The target is a YdhG-like domain-containing protein from Bacteroidota: MKAKLSDQEQVTEHIQELEPSVGQIVETLRQIILSTDPEIGERIKWNNPSFYYTGEMKEFDPKEYKRDLIVMNLHKGRIMLVFPSGAKVNDQSGLLEGDYKDGRRIAVFKDTEDVQAKQGALQKIIVDWLELVDKE

The starting binder is a helical minibinder of 86 residues: SEEEEFAEIERILDRLLRATEAARQGEDGRAAEEEIYEILDELSELKDRIEAQPDSPAAEALLDYIDEVFELAWFFLVAIEEARRR

Predicted starting complex, target first:
Amino acid sequence: MKAKLSDQEQVTEHIQELEPSVGQIVETLRQIILSTDPEIGERIKWNNPSFYYTGEMKEFDPKEYKRDLIVMNLHKGRIMLVFPSGAKVNDQSGLLEGDYKDGRRIAVFKDTEDVQAKQGALQKIIVDWLELVDKE
Amino acid sequence: SEEEEFAEIERILDRLLRATEAARQGEDGRAAEEEIYEILDELSELKDRIEAQPDSPAAEALLDYIDEVFELAWFFLVAIEEARRR
Repeated sequence: MKAKLSDQEQVTEHIQELEPSVGQIVETLRQIILSTDPEIGERIKWNNPSFYYTGEMKEFDPKEYKRDLIVMNLHKGRIMLVFPSGAKVNDQSGLLEGDYKDGRRIAVFKDTEDVQAKQGALQKIIVDWLELVDKE
Repeated sequence: SEEEEFAEIERILDRLLRATEAARQGEDGRAAEEEIYEILDELSELKDRIEAQPDSPAAEALLDYIDEVFELAWFFLVAIEEARRR
């Protein structure tokens, strides 16, 4: 038996180890993402906080990232959200950037004020993404 | 064995450095970023395998090395992405 911390506790610990100013921004984003829908879960992926659809889905190849909504890239205090399948969302706000051929998209945030200004667009993208998940 | 696991980490690092060098030489930076995302998945799987082992100085050294390669992968990913956006 291993696992001494839950996924939630691991994400909390990760955020607490960040520089305080970065940690504040990241926690704000975390709460915005989680509050968007009760079927959004959190875990550590790629050594960073990540968020995924927790509901029932049809079988899929894990490499397709069908369950994964967002993985954070926090290297060197950067506040970046990676959407592994972001291309399938029709984002009219311009928040999603990148033109990766594998469908990956990103969103970048400067500070708490920027997060709050972009909150509506972020939550709309998440809602639209959740409607596209291949549910059972 | 720990030797095989060290060699696995070194092969991943070599792939990371090659992808980064290709992007620096003017090759398609998107391809390098995609390769680095694959590397992140492989590092995660390897880390999970080593964390499932009993605690030992060797396991700790491997985990430290993996975390260093994680940090380097994120560093290069960001650098390539920023260069491409400019």

The site combines target strands, which carry N73, H75 and R78, with target loops, which carry W46, Y65 and the stretch from E97 to R104. The binder meets it with two helices. On helix 2, Y37, L40 and D41 gather around target W46. On helix 3, F70 and W74 touch the same tryptophan, while E82 and R85 form salt bridges with target R78 and E97, respectively.

Every complex here is a computed model, and every binding outcome is a prediction drawn from it, not a measurement. Each design modifies the best one so far, called the working design. Target residues are marked as such, and all others belong to the binder.

With L77Y+E81R, predicted affinity falls. Both positions lie on helix 3, where L77 has no steady contact and E81 hydrogen-bonds to target Y100. Arginine reverses the charge and tyrosine adds bulk, but the new complex is too uncertain to show whether either is responsible.

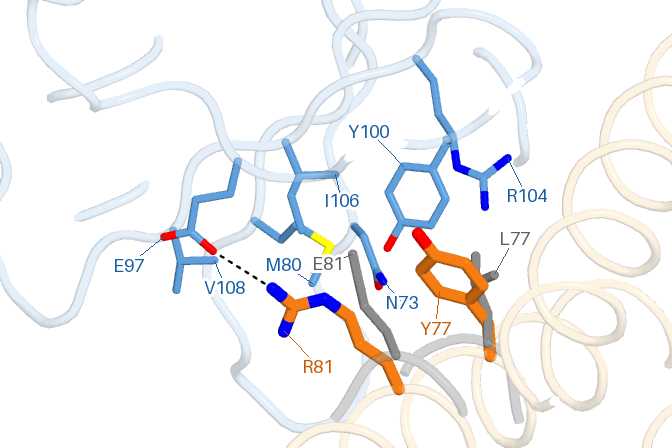
E81R and L77Y near target M80, E97 and Y100, with old side chains gray, new ones orange and target residues blue. These views use one predicted model apiece and draw its polar contacts as dashes; a bond that most other predictions lack is treated as absent in the text.

E33D+E82H leaves predicted affinity about the same. On helix 2, position 33 trades contact with target Y100 for a salt bridge to target R104, though it now lies near the like charge of target D102. H82 loses the bridge to target R78 and only grazes target Y100. Elsewhere, E38 pairs with target K63 and V78 reaches target M80. The gains and losses may cancel, and the starting binder remains the working design.

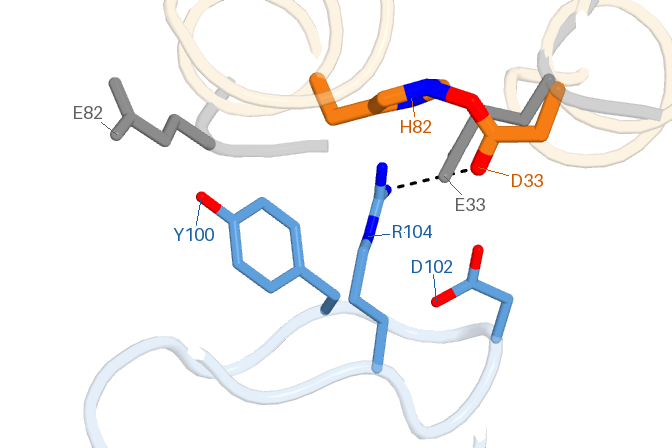
E33D and E82H beside target Y100, D102 and R104, with the old binder laid onto the new pose.

S44F+E81Y lowers predicted affinity. The small S44 of helix 2 just brushes target W46, and E81 supplies the hydrogen bond to target Y100. Aromatic rings could crowd either spot, although the variant cannot be placed reliably enough to tell.

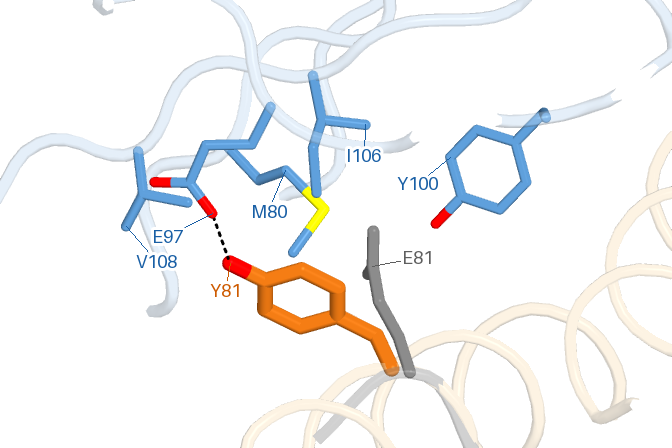
E81Y among target M80, E97, Y100 and I106.

Under E34D+W74T, predicted affinity falls. E34 on helix 2 sits against the acidic target D102, and aspartate keeps that like charge. W74 hydrogen-bonds to the backbone of target W46 and rests against target W46, N48, N73 and H75. Threonine is unlikely to reproduce these contacts, but without a dependable model the loss cannot be assigned to either substitution.

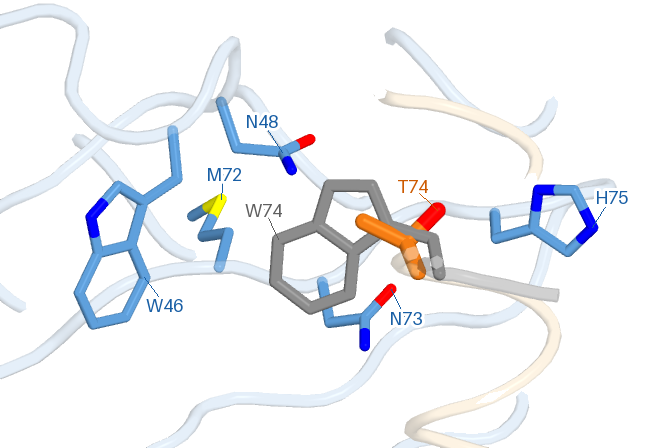
W74T beside target W46, N48, N73 and H75.

E71Q+V78P brings a fall in predicted affinity. In the working design, E71 touches target H75 and V78 touches target R78. Proline lacks the backbone amide hydrogen that a helix uses, so distortion of helix 3 is a plausible cause, though the variant's placement is uncertain.

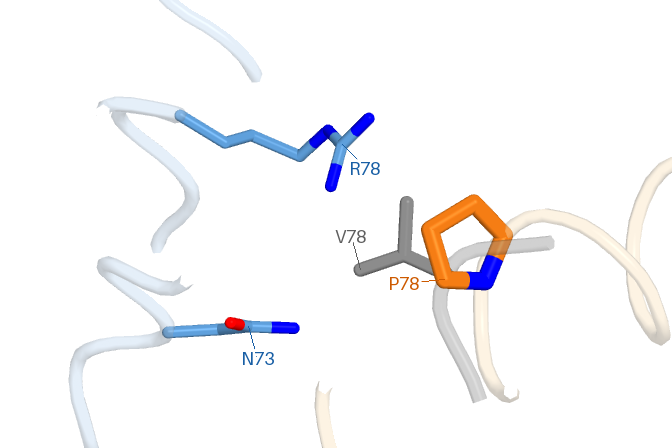
V78P near target N73 and R78, with the variant laid onto the earlier design's pose.

With E34M+V78F, predicted affinity rises. M34 makes no steady contact, but it removes a negative charge from beside target D102. Where valine touched target R78, F78 spreads across target M80, V82, Y100, R104 and I106, a largely hydrophobic surface well suited to an aromatic ring. Y37 gains a hydrogen bond to target D102, the L77 backbone gains one to target R104, and E38 pairs with target K63, while F75 leaves target H75. Better burial and less repulsion may both contribute. This becomes the working design.

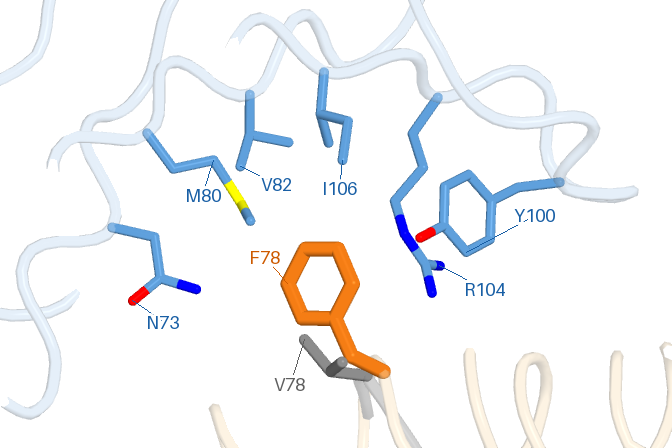
V78F against target M80, V82, Y100 and I106, with the old binder laid onto the new pose.

Y37I+D41V makes predicted affinity fall sharply. Y37 lies against target W46 and Y65 and hydrogen-bonds to target D102 and R104. D41 bridges to target K45 and hydrogen-bonds to target W46 and Y65. No trustworthy complex emerges, but neither new side chain can make these polar interactions, and both are beta-branched, a shape that helices disfavor.

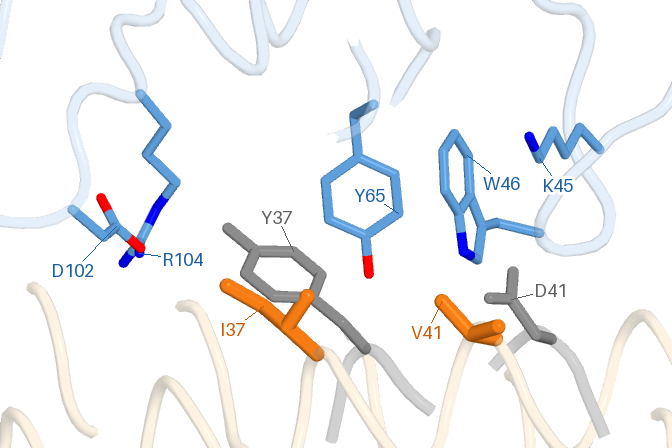
Y37I and D41V near target K45, W46, Y65, D102 and R104.

For Y37F+F75E+E81V+E82D, predicted affinity rises sharply, and the binder shifts on the target. Lacking the tyrosine hydroxyl, F37 gives up its hydrogen bonds and settles against target V82, Y100 and R104. E75 touches target H75, where F75 had no steady partner. Position 81 moves from target Y100 to target M80 and I106, nonpolar neighbors that suit valine. Position 82 exchanges a hydrogen bond to target Y100 for a salt bridge with target R78.

E33 and M34 now take up contact with target Y100, while L40 leaves target W46 and E38 loses target K63. The new arrangement seems to match the surface better, although no single substitution can claim the gain. All four pass into the working design.

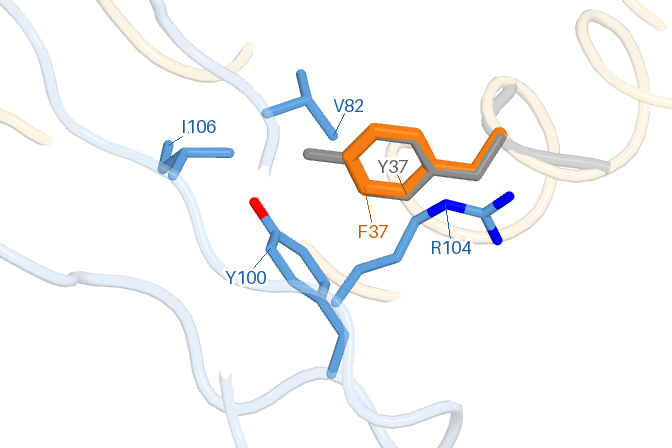
Y37F beside target V82, Y100 and R104, with the old binder laid onto the new pose.

F78N+R84K lowers predicted affinity. In the shifted pose, F78 covers target H75, R78, I79 and M80. Asparagine hydrogen-bonds to target N73 but retains only target R78 from that group. Near the end of helix 3, K84 loses the hydrogen bond that arginine made to target Y100. New contacts from F37 and L40 to target W46 apparently do not compensate.

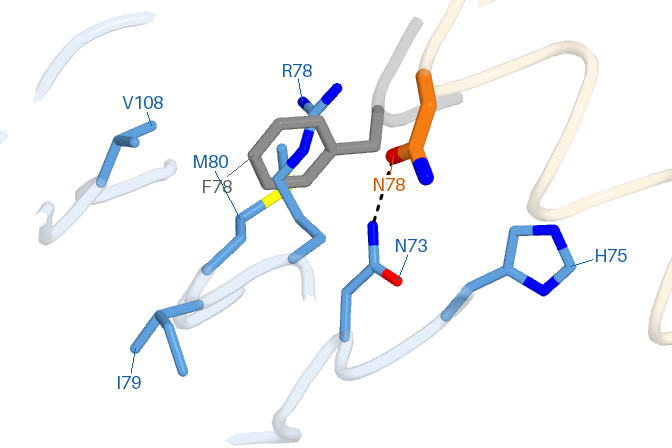
F78N among target N73, H75, R78, I79 and M80.

D41E+E45Q+V81T+D82Q produces a large fall in predicted affinity. E41 keeps the hydrogen bond to target W46 but loses the aspartate's contact with target Y65 and its bridge to target R104. Q45 drops a faint contact with target K63, T81 holds target M80 but not I106, and Q82 loses the bridge to target R78. The broken charge pairs are a likely cause, perhaps along with a polar hydroxyl on a hydrophobic patch.

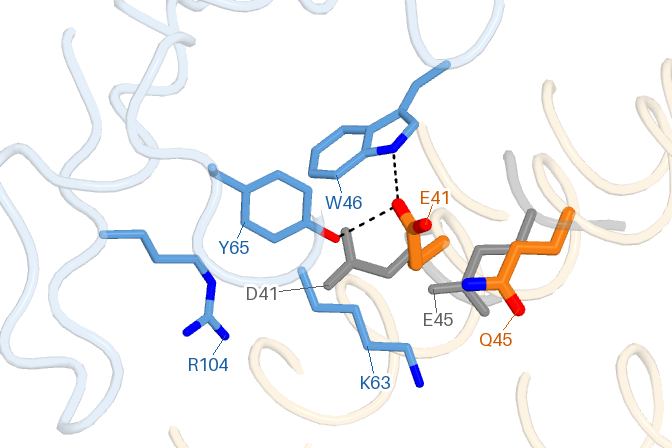
D41E and E45Q near target W46, K63, Y65 and R104.

With D41E+R85Y, predicted affinity falls steeply. Here E41 preserves the bridge to target R104 but loses target W46 and Y65, which suggests that the longer side chain cannot satisfy all of aspartate's partners at once. R85 had paired with target E97 and leaned on target V108, whereas the uncharged tyrosine only skims target E97 and G98. Either loss could matter.

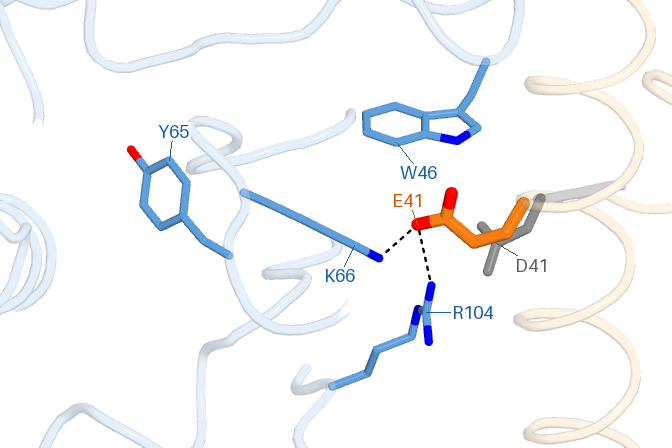
D41E beside target W46, Y65 and R104.

S44Q+W74A raises predicted affinity. Serine merely touched target W46, but the longer Q44 lies along target K45 and hydrogen-bonds to the backbone of target W46. W74 had bonded to that residue's backbone too, while contacting target N48, V71, N73 and V82; alanine touches only target H75. Helix 2 thus appears to take over a job from helix 3, which may explain why tryptophan can go here although the earlier design containing W74T lost ground. F37 also reaches target W46, R30 meets target Y100, and E38 bridges to target R104. Both substitutions join the working design.

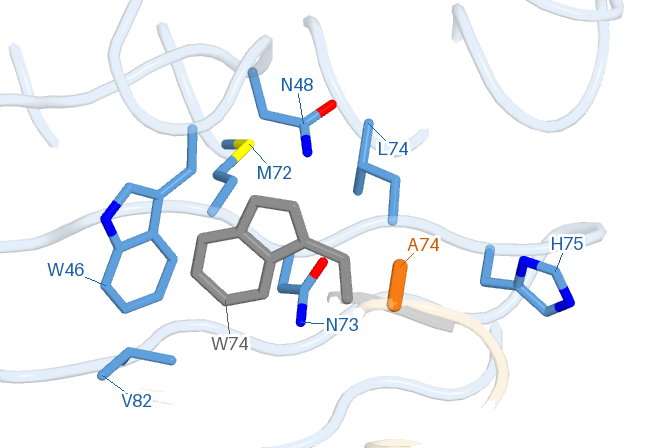
W74A among target W46, N48, N73, H75 and V82.

After D55E+E75R, predicted affinity falls sharply. D55 sits in a loop and scarcely reaches target M1, while E75 rests against target H75. The charge reversal is the more drastic change and could be unwelcome near target R78, but the modeled complex is too doubtful to confirm this.

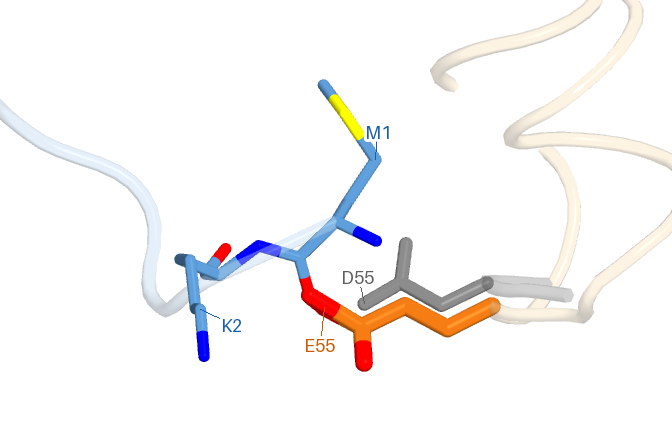
D55E near target M1 and K2.

E33V+E45Q sends predicted affinity far down. E33 had both rested on target Y100 and hydrogen-bonded to it, whereas valine touches target R104 instead. Q45 loses the salt bridge that E45 now makes with target K63. R30 also loses its hydrogen bond to the backbone of target G98, and M34 leaves target Y100 and D102, suggesting a wider loosening of helix 2 from this loop.

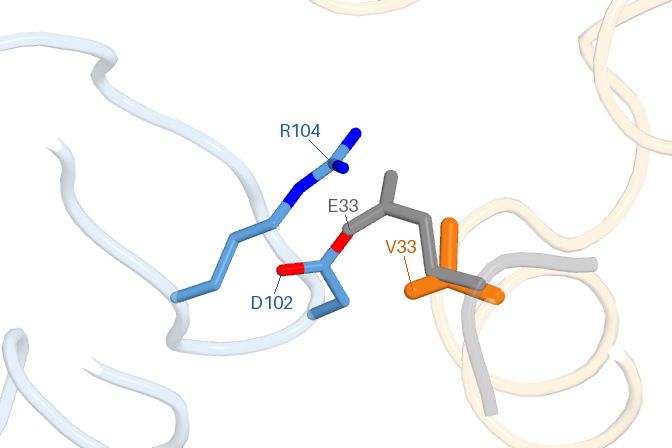
E33V beside target D102 and R104, with the old binder laid onto the new pose.

For A7R+A22E+R30L+L77A, the fall in predicted affinity is large. A7 and A22, on helix 1, have no steady target contact. R30 on helix 2 hydrogen-bonds to the backbone of target G98 and touches target Y100, and L77 lies against target M80. Leucine cannot replace arginine's polar group, and alanine offers less hydrophobic surface. Without a reliable complex, though, an effect on the binder's own fold is also possible.

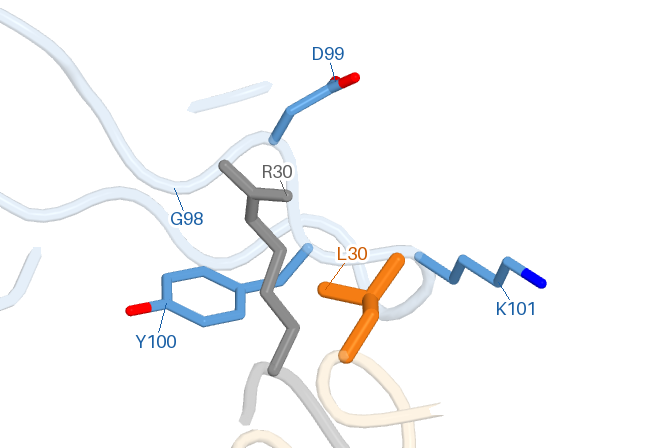
R30L near target G98, D99 and Y100, with the variant laid onto the earlier design's pose.

With E38A+D41Q, predicted affinity falls. A38 escapes the like charge of target D102 but forfeits the bridge to target R104. D41 had paired with target K45 and R104 and hydrogen-bonded to target W46 and Y65, while neutral glutamine only grazes target W46 and R104. F37 and L40 lose target W46 as well, so the acids may help hold helix 2 in place.

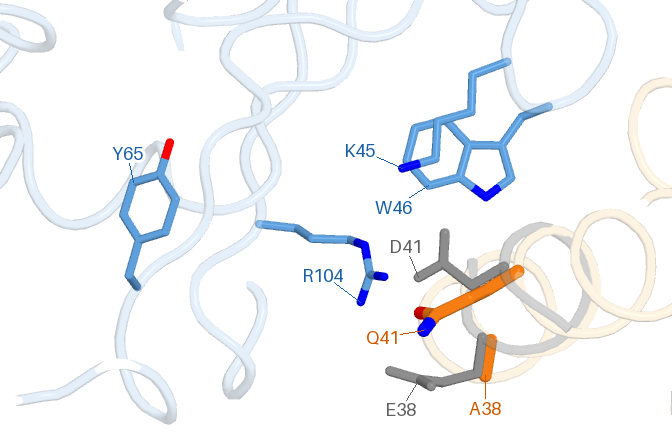
D41Q and E38A near target K45, W46, Y65 and R104.

The best design overall carries E34M+Y37F+S44Q+W74A+F75E+V78F+E81V+E82D. Its predicted affinity is far above that of the starting binder, and its interface is modeled with confidence.

Its sequence is: SEEEEFAEIERILDRLLRATEAARQGEDGRAAEMEIFEILDELQELKDRIEAQPDSPAAEALLDYIDEVFELAAEFLFAIVDARRR

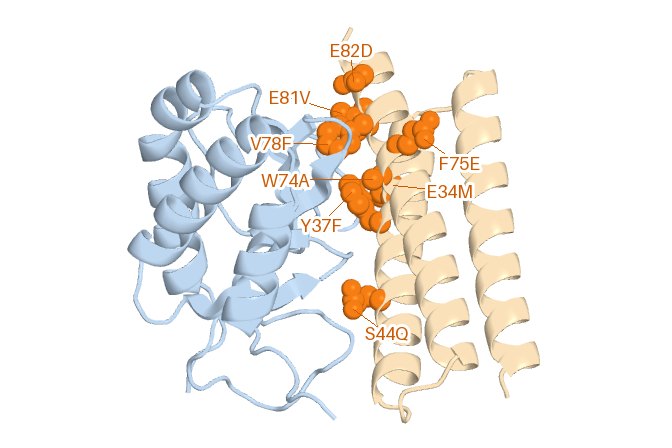
The whole final complex, with the target pale blue, the binder pale orange and side chains that differ from the start as orange spheres.

Against this target, the predictions favor a hydrophobic center shared by two helices. Phenylalanine at 37 meets target W46, V82 and Y100, while L40 and F70 also contact target W46. Leucine at 77, phenylalanine at 78 and a compact valine at 81 cover the strand surface around target M80.

Around that center, they favor polar groups of suitable charge and reach. Aspartate at 41 is the clearest case, since every design replacing it loses predicted affinity, even with glutamate. Acids at 38, 45 and 82 pair with target R104, K63 and R78, and arginine at 85 pairs with target E97. R30, E33, M34 and R84 surround target Y100. Glutamine at 44 bonds to the backbone of target W46, and in its company alanine suffices at 74.

The designs that the predictions disfavor include those with proline or asparagine at 78, bulky side chains at 81 or arginine at 75, and those that strip the polar groups from 30, 33 or 41. Because substitutions always come in combination here, each of these preferences is an inference, firmest where several designs agree.